# Fitting an antibody Fv to a substrate-binding domain

A methionine, its flexible, greasy side chain projecting from a helix, sat at the centre of this site, with arginines, a tyrosine and a histidine around it. The target was a substrate-binding domain-containing protein from Gammaproteobacteria, and the binder was an antibody Fv.

Target sequence: GHQRIALLGENNNQAFILQRRNGFLDALREAGLSDAWLRSVPATRRGGYQATLELLRLPEPPTAIITDCNTHGDGAAMALAHLGRLT

Starting Fv: VH: QVQLVQSGAEVRKPGASTKVSCKASGYTFTSYYMHWVRQAPGQGLEWMGIILPANGKTTYAQKLQGRVTMTRDTSTSTVYMELSSLRSEDTAVYYCARQNYDEATDEIKLDYWGQGTLVTVSS VL: QSVLTQPSSVSGTPGQRVTISCSGSSSDIGDDGANWYQQLPGTAPKLLIYGNNKRPSGVPDRFSGSKSGTSASLAISGLQSEDEADYYCAAWDFDFFRWVFGGGTKLTVL

The predicted pose of the binder on its target:
Amino acid sequence: GHQRIALLGENNNQAFILQRRNGFLDALREAGLSDAWLRSVPATRRGGYQATLELLRLPEPPTAIITDCNTHGDGAAMALAHLGRLT
Amino acid sequence: QVQLVQSGAEVRKPGASTKVSCKASGYTFTSYYMHWVRQAPGQGLEWMGIILPANGKTTYAQKLQGRVTMTRDTSTSTVYMELSSLRSEDTAVYYCARQNYDEATDEIKLDYWGQGTLVTVSS
Amino acid sequence: QSVLTQPSSVSGTPGQRVTISCSGSSSDIGDDGANWYQQLPGTAPKLLIYGNNKRPSGVPDRFSGSKSGTSASLAISGLQSEDEADYYCAAWDFDFFRWVFGGGTKLTVL
Repeated sequence: GHQRIALLGENNNQAFILQRRNGFLDALREAGLSDAWLRSVPATRRGGYQATLELLRLPEPPTAIITDCNTHGDGAAMALAHLGRLT
Repeated sequence: QVQLVQSGAEVRKPGASTKVSCKASGYTFTSYYMHWVRQAPGQGLEWMGIILPANGKTTYAQKLQGRVTMTRDTSTSTVYMELSSLRSEDTAVYYCARQNYDEATDEIKLDYWGQGTLVTVSS
Repeated sequence: QSVLTQPSSVSGTPGQRVTISCSGSSSDIGDDGANWYQQLPGTAPKLLIYGNNKRPSGVPDRFSGSKSGTSASLAISGLQSEDEADYYCAAWDFDFFRWVFGGGTKLTVL
């Protein structure tokens, strides 16, 4: 398993979004994993792209990226292609 | 050297399908998005869709949704565009184009284009 | 279908400087900057400018680009007969995950 897991979540205050975020945080704690790669970004392709570029340029980049919507997924994939990190 | 080499010209009747190929060389095929763009005689450039060869995921122009299918074969480094239920207005030169970025500024570009494939739809 | 507007034609004489405009009707030229493509008769388009003002390797410095507000501009200085071509501006639309092309401008060298 991956030890550095990124999560791209929506950046709004709707109750179900906050509950989803808290559920992910609880799962990370239960697994003993860091929340250092959690990002809350607009639910747009550009939002997913920019967040993923930032994450992949960290000194210790994540080894897996989870997206919470299709637009974040499209953005993340394009960032991976951009940086030559597709596998 | 990056090259995109497309299949030859085609003549089709209305209602038929056409499948145009674009063979890539000189770079890591799976790492770059590929676009298809067409140009009717005397007209401008019209974007048709995008494919990521690494996983085959596509997004198509809304007006072509349901008639266009883009696929790839990673073993031959080839992207395909298939257009069905052809009409006379589909007569065009079809181009593949590779997406790239400026490493310093992240700015996007279509840096290499295939030579084009003329598809003529006539009765 | 295009949201990028270009003049249909421009003309100039050898040695002159000509400009081709490109304006968006619903937004600025995208955050990734305007691209310009040259299409010589009977050939595929070729990238001239990306990021509003950057030239890829091999494009002469007499081709330049700029952006002002919602408009982009391509300038060709020292106009030569081989510059006679169609020129397209383009922008990547991240929200709709598509390229948008201008209608194209035919440049005639007199």

All structures and changes in binding were computed, not measured. Numbering runs sequentially along each chain, without an antibody scheme. Residues marked heavy or light belong to the Fv, and each mutant was compared with the parent, the best design up to that point.

## 1. Heavy 33 and light 94

The mutant with heavy tyrosine 33 to histidine and light phenylalanine 94 to glutamine showed greatly reduced predicted binding. In the parent, heavy Tyr33 (CDR-H1) hydrogen-bonded to the backbone of target Met78 and lay against Met78 and Ala81. Light Phe94 (CDR-L3) covered target Arg45, Arg46, Tyr49 and Met78. Smaller, more polar replacements may have stripped too much from this patch, but the mutant could not be placed reliably.

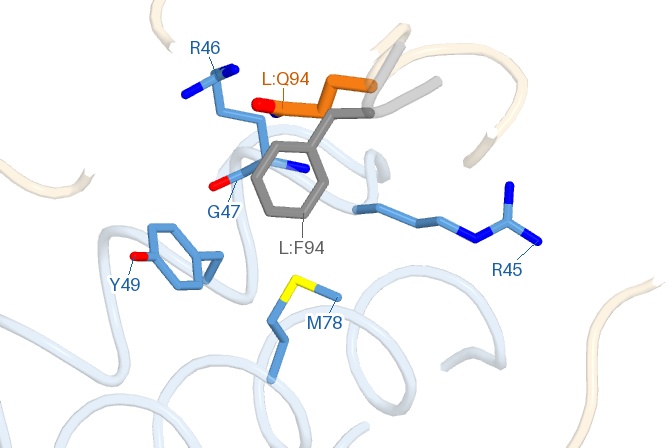
Light phenylalanine 94 to glutamine on the parent's pose, near target Arg45, Arg46, Tyr49 and Met78, with the old side chain gray, the new one orange and the target blue. Each close-up shows one of several predicted models, with close polar atoms joined by dashes; the text counts only contacts that most of the models share.

## 2. Heavy 50 and 101

Heavy isoleucine 50 to threonine with heavy tyrosine 101 to lysine gave what was probably a much worse binder, going by the prediction. Heavy Tyr101 (CDR-H3) had rested on target Met78 and His82. Lysine kept only His82 and brought a positive charge near target Arg57, a likely repulsion. Heavy 50 lost its faint touch on Met78, and heavy Tyr33 lost its hydrogen bond.

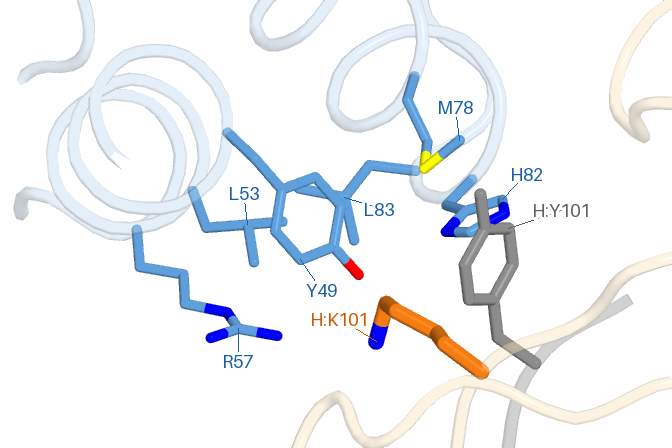
Heavy tyrosine 101 to lysine, near target Arg57, Met78 and His82.

## 3. Light 94 and 95

With light phenylalanine 94 to glutamate and light aspartate 95 to glutamine, modelled association was strongly disfavored relative to the parent. Light Asp95 had used its backbone to hydrogen-bond to target Arg45. No trustworthy pose emerged. Although an acid near arginines sounds attractive, glutamate was presumably a poor substitute for a ring lying against target Tyr49 and Met78.

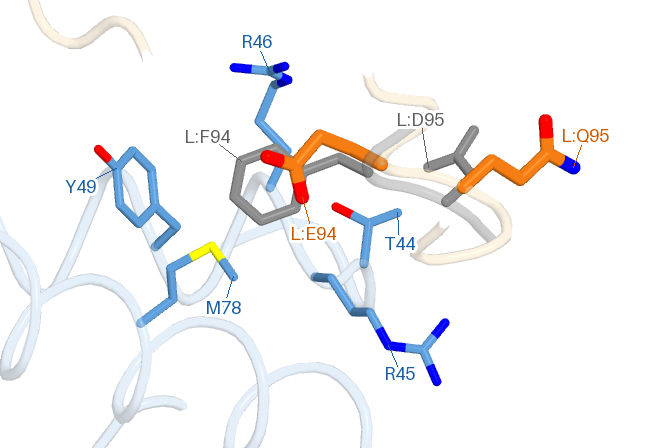
Light phenylalanine 94 to glutamate and aspartate 95 to glutamine on the parent's pose, near target Arg45, Arg46, Tyr49 and Met78.

## 4. Light 31 and 95

When light aspartate 31 to isoleucine and light aspartate 95 to glutamate were set against the parent, the predicted advantage went heavily to the parent. Light Asp31 (CDR-L1) had only grazed target Arg46. Glutamate preserved the charge at light 95, so side-chain length may have mattered, though the uncertain pose and the paired change left that open.

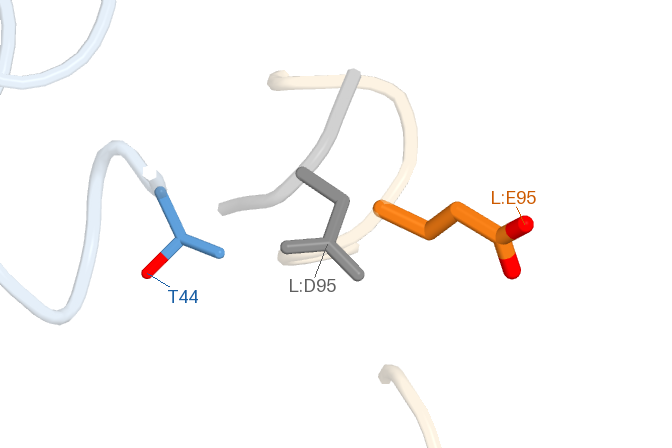
Light aspartate 95 to glutamate on the parent's pose, beside target Thr44.

## 5. Heavy 33 and 52

Introducing heavy tyrosine 33 to histidine and heavy leucine 52 to valine sharply lowered predicted affinity. Histidine still met target Met78 but lost the backbone hydrogen bond and the contact with Ala81. In CDR-H2, valine hardly reached target Leu86, where leucine had packed. Both replacements were apparently too short.

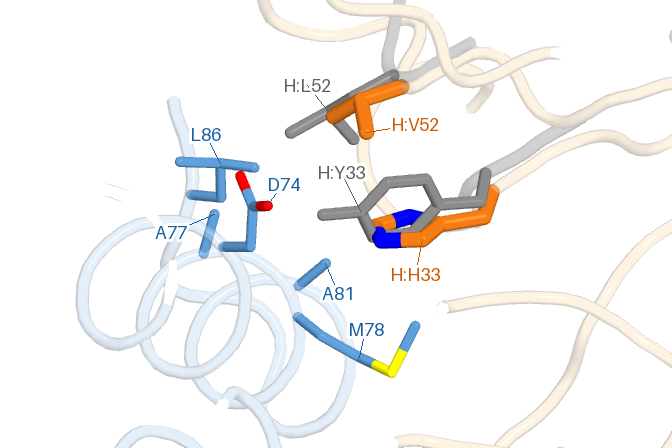
Heavy tyrosine 33 to histidine and leucine 52 to valine, near target Met78, Ala81 and Leu86.

## 6. Light 31 and 95

Carrying light aspartate 31 to glutamate and light aspartate 95 to serine, the Fv was predicted to bind far more weakly than the parent. It had no dependable pose to inspect. Serine removed a negative charge near target Arg45 and Arg46, and a longer acid at light 31 evidently did not rescue the pair.

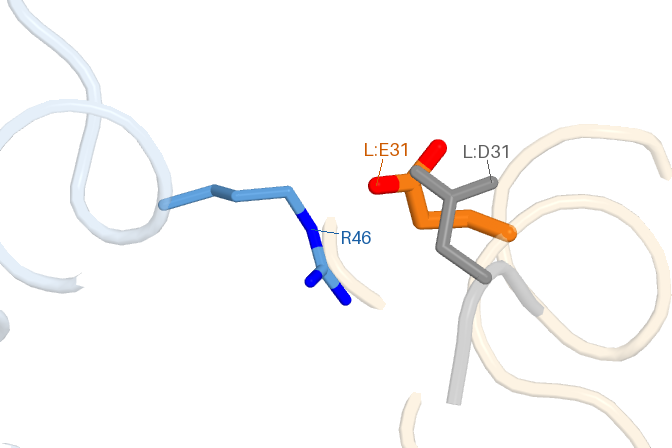
Light aspartate 31 to glutamate on the parent's pose, beside target Arg46.

## 7. Heavy 52 and 101

The mutant with heavy leucine 52 to tyrosine and heavy tyrosine 101 to aspartate showed reduced predicted binding. Heavy Tyr52 lay on target Ala81 instead of Leu86. Heavy Asp101 kept target His82, hydrogen-bonded to Tyr49 and formed a salt bridge with Arg85, but left Met78. Light Trp92 also lost Met78, and heavy Tyr33 lost Ala81. The new contacts, including heavy Gln99 on Met78, seemingly did not repay the lost packing.

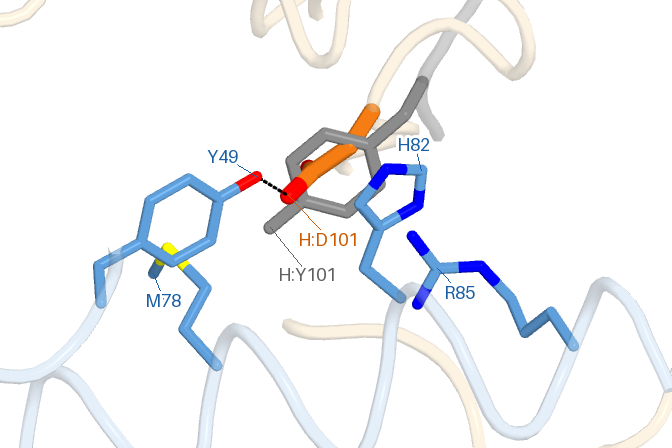
Heavy tyrosine 101 to aspartate, near target Tyr49, Met78, His82 and Arg85.

## 8. Heavy 103 and light 94

Heavy glutamate 103 to serine with light phenylalanine 94 to leucine gave a probable improvement in computed binding. Heavy Glu103 (CDR-H3) had made no lasting contact, while serine just brushed target Arg57. Light Leu94 gave up target Met78 but stayed against Arg45, Arg46 and Tyr49, and light Asp95 gained a hydrogen bond to the Arg46 backbone. A smaller hydrophobe may have let the loop settle better, though either change could have been responsible. Both were carried forward.

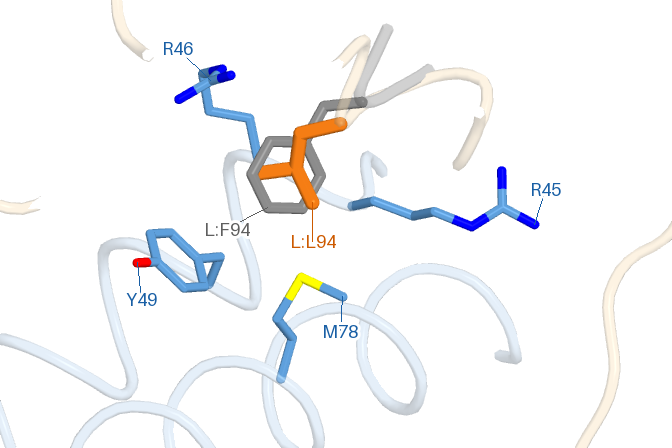
Light phenylalanine 94 to leucine, near target Arg45, Arg46, Tyr49 and Met78.

## 9. Heavy 57 and light 95

With heavy lysine 57 to serine and light aspartate 95 to tyrosine, predicted association fell far behind the new parent's. Heavy Lys57 (CDR-H2) had formed a salt bridge with target Asp74 and a hydrogen bond to Asn70, while light Asp95 had hydrogen-bonded to target Arg45 and Arg46. The mutant's pose was unresolved, but removing both well-placed charges was a plausible cause.

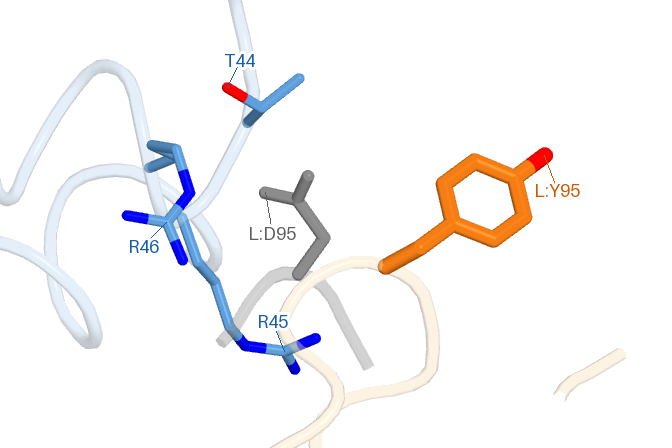
Light aspartate 95 to tyrosine on the parent's pose, near target Thr44, Arg45 and Arg46.

## 10. Heavy 33 and light 97

Comparing heavy tyrosine 33 to arginine plus light phenylalanine 97 to tyrosine with the parent, the prediction favored the parent by a wide margin. Light Phe97 (CDR-L3) had nestled against target Arg45, Asp74 and Met78. The changes put a charge and an extra hydroxyl into side chains flanking the methionine, where either might have fitted badly. No convincing pose was available to check.

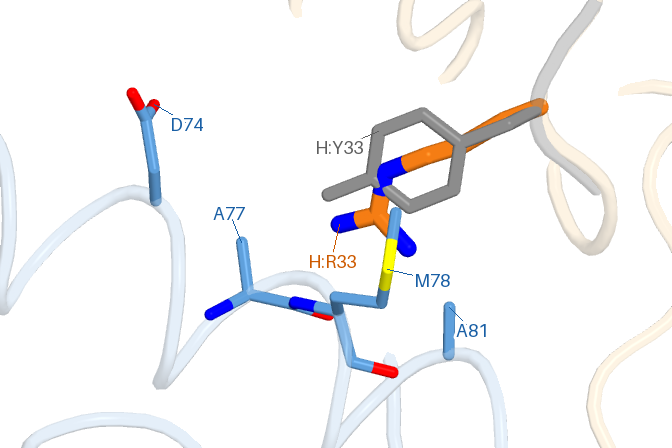
Heavy tyrosine 33 to arginine on the parent's pose, near target Asp74, Ala77, Met78 and Ala81.

## 11. Light 92 and 96

Introducing light tryptophan 92 to phenylalanine and light phenylalanine 96 to glycine raised predicted affinity. Light Phe92 lay on target Met78 as tryptophan had, and light 96 only skimmed target Arg45 before and after. The gains appeared in CDR-H3, where heavy Tyr101 and the backbone of heavy Ser103 hydrogen-bonded to target Arg57. Trimming CDR-L3 may have let the whole Fv seat differently. This mutant became the parent.

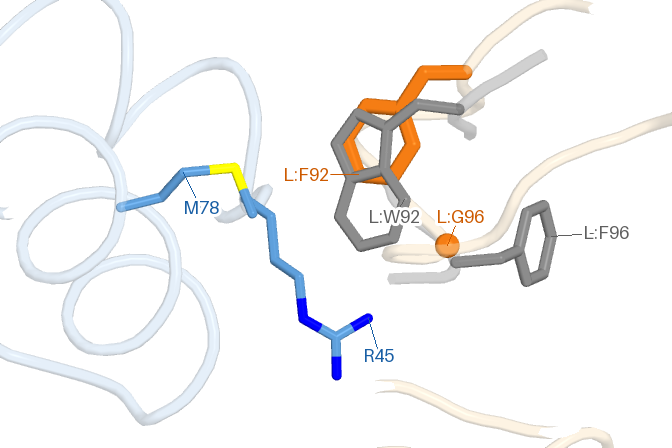
Light tryptophan 92 to phenylalanine and phenylalanine 96 to glycine, near target Arg45 and Met78.

## 12. Heavy 101 and 103

Carrying heavy tyrosine 101 to asparagine and heavy serine 103 to phenylalanine, the Fv made a much weaker predicted interaction than the parent. Heavy Asn101 touched target His82 and hydrogen-bonded to it through its own backbone, and heavy Phe103 found target Leu53. However, both bonds to target Arg57 vanished and the pose shifted. Heavy Gln99 and Ile108 also lost their hold on His82, suggesting that the loop had been unseated.

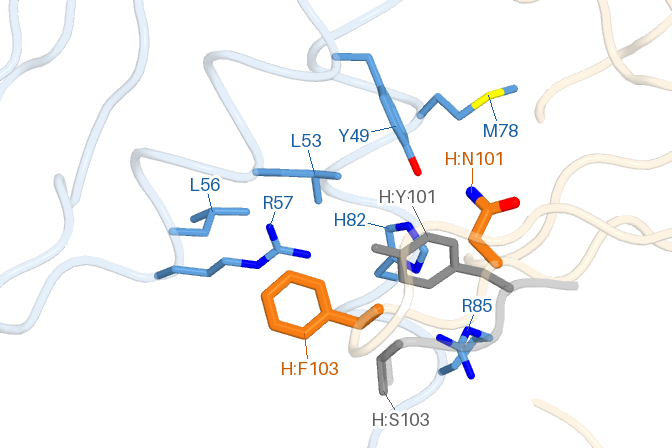
Heavy tyrosine 101 to asparagine and serine 103 to phenylalanine, near target Leu53, Arg57 and His82.

## 13. Heavy 101 and light 94

The mutant with heavy tyrosine 101 to arginine and light leucine 94 to proline showed a steep drop in predicted binding. Its placement was uncertain, so the reasons are inferred. Arginine would bring like charge toward target Arg57, the tyrosine's hydrogen-bond partner. Proline could distort CDR-L3 where leucine had leaned on target Arg46 and Tyr49.

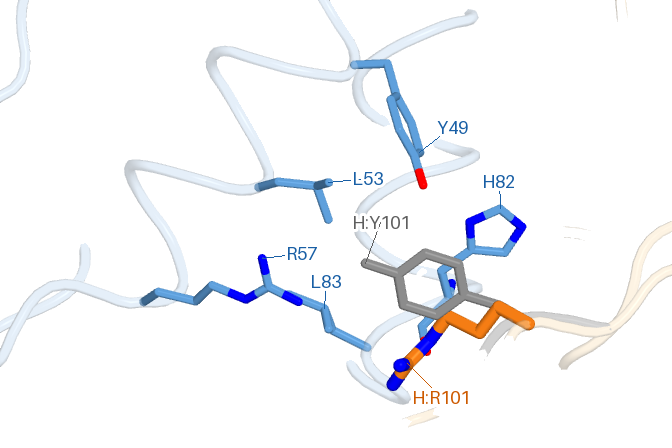
Heavy tyrosine 101 to arginine on the parent's pose, near target Tyr49, Arg57 and His82.

## 14. Heavy 33 and light 94

Heavy tyrosine 33 to phenylalanine with light leucine 94 to phenylalanine yielded a likely worse binder in the modelling. Heavy Phe33 packed on target Ala77, Met78 and Ala81 but, lacking the hydroxyl, lost the backbone hydrogen bond. Light Phe94 regained Met78, while heavy Tyr101 and Ser103 lost their bonds to target Arg57. Extra nonpolar contact apparently did not offset the missing hydrogen bonds.

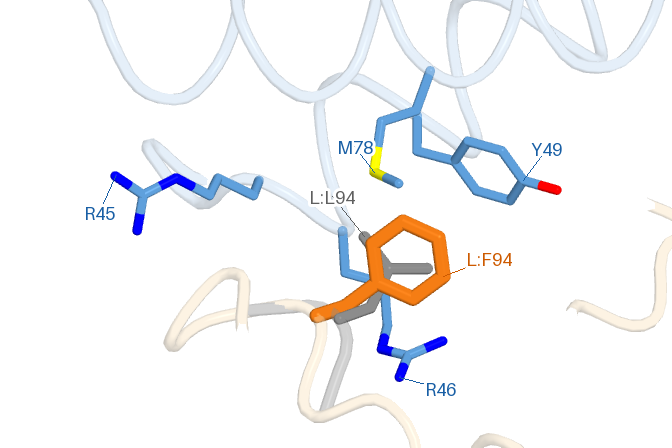
Light leucine 94 to phenylalanine, near target Arg46, Tyr49 and Met78.

## 15. Heavy 50 and 101

With heavy isoleucine 50 to tyrosine and heavy tyrosine 101 to threonine, computed association was far less favorable than the parent's. Heavy Tyr50 made no stable contact. Heavy Thr101 still touched target His82 but was presumably too short for Arg57, and heavy Ser103 lost that partner too. New interactions from heavy Asp106 to His82 and from light Asp95 to target Arg46 did not appear to compensate.

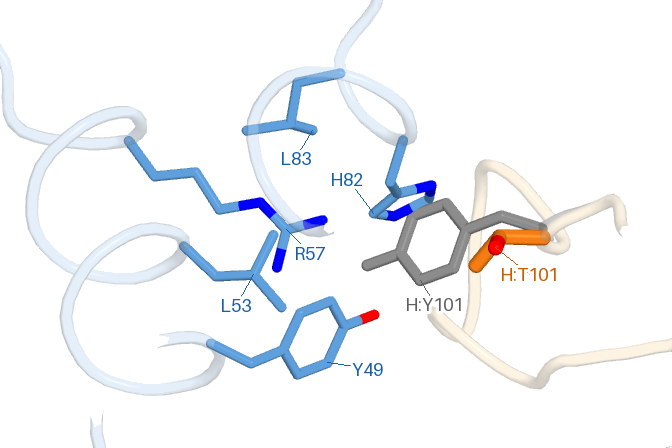
Heavy tyrosine 101 to threonine, near target Arg57 and His82.

## 16. Heavy 32 and light 31

Matching heavy tyrosine 32 to histidine plus light aspartate 31 to threonine against the parent gave the predicted advantage to the mutant. Heavy 32 (CDR-H1) had no persistent contact in either form. Light Thr31 touched target Arg46 more faintly than aspartate had, while light Asp95 now packed against that arginine and formed a salt bridge with it.

Removing a competing acid may have freed Arg46, but the same bridge appeared in mutant 15, so it was not sufficient alone. Heavy Tyr33 also lost target Ala81, and heavy Ser103 lost its bond to target Arg57. The contacts only partly explained the gain, and both changes were kept.

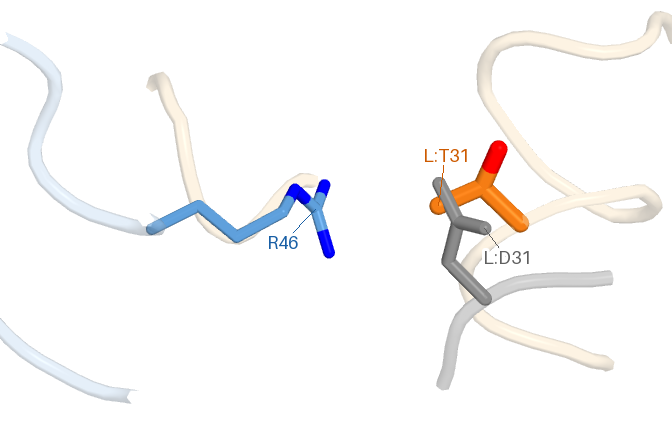
Light aspartate 31 to threonine, beside target Arg46.

## 17. Heavy 33 and light 92

Introducing heavy tyrosine 33 to lysine and light phenylalanine 92 to histidine greatly lowered expected affinity. Both original rings had pressed on target Met78, and the tyrosine had also bonded to its backbone. No reliable pose was found, but a charge and a polar ring were probably poor neighbours for methionine.

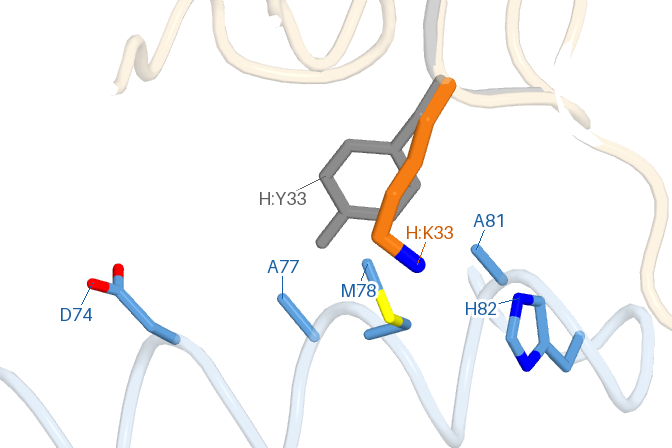
Heavy tyrosine 33 to lysine on the parent's pose, near target Asp74, Met78, Ala81 and His82.

## What the target wants from a binder

The best design was mutant 16, with a confidently modelled interface and far better predicted binding than the start. It carried heavy His32 and Ser103, and light Thr31, Phe92, Leu94 and Gly96.

Final Fv: VH: QVQLVQSGAEVRKPGASTKVSCKASGYTFTSHYMHWVRQAPGQGLEWMGIILPANGKTTYAQKLQGRVTMTRDTSTSTVYMELSSLRSEDTAVYYCARQNYDSATDEIKLDYWGQGTLVTVSS VL: QSVLTQPSSVSGTPGQRVTISCSGSSSDIGTDGANWYQQLPGTAPKLLIYGNNKRPSGVPDRFSGSKSGTSASLAISGLQSEDEADYYCAAFDLDGFRWVFGGGTKLTVL

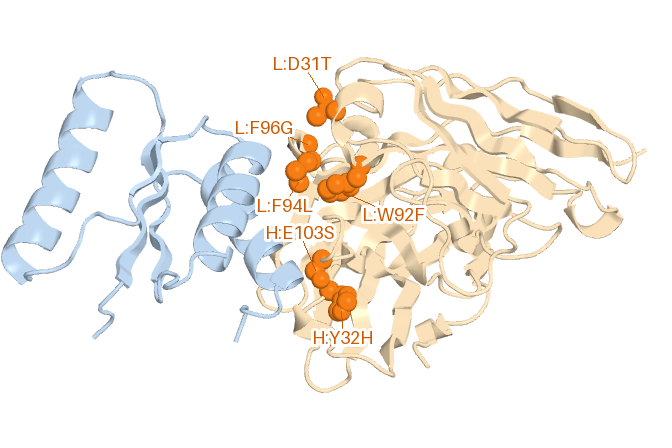
The final complex, with the target pale blue, the binder pale orange and side chains that differ from the start as orange spheres.

Because changes always came in pairs, these preferences are inferences. Around target Met78, the predictions favored aromatic rings: phenylalanines at light 92 and 97, and a tyrosine at heavy 33 that also bonded to the target's backbone. They favored leucines at light 94, against target Arg46 and Tyr49, and at heavy 52, against target Leu86.

At heavy 101 they preferred tyrosine, which both lay on target His82 and reached Arg57, with heavy Gln99 and Ile108 also holding His82. Complementary charges completed the interface: light Asp32 and Asp95 with target Arg46, heavy Asp106 with target Arg57, and heavy Lys57 with target Asp74.

Every mutant that replaced heavy Tyr33, heavy Tyr101 or light Asp95 was predicted to bind less well. The predictions also argued against positive charge facing target Arg57, polar residues or proline at light 94, and polar replacements for the rings around Met78. They favored keeping those anchors and using smaller side chains nearby.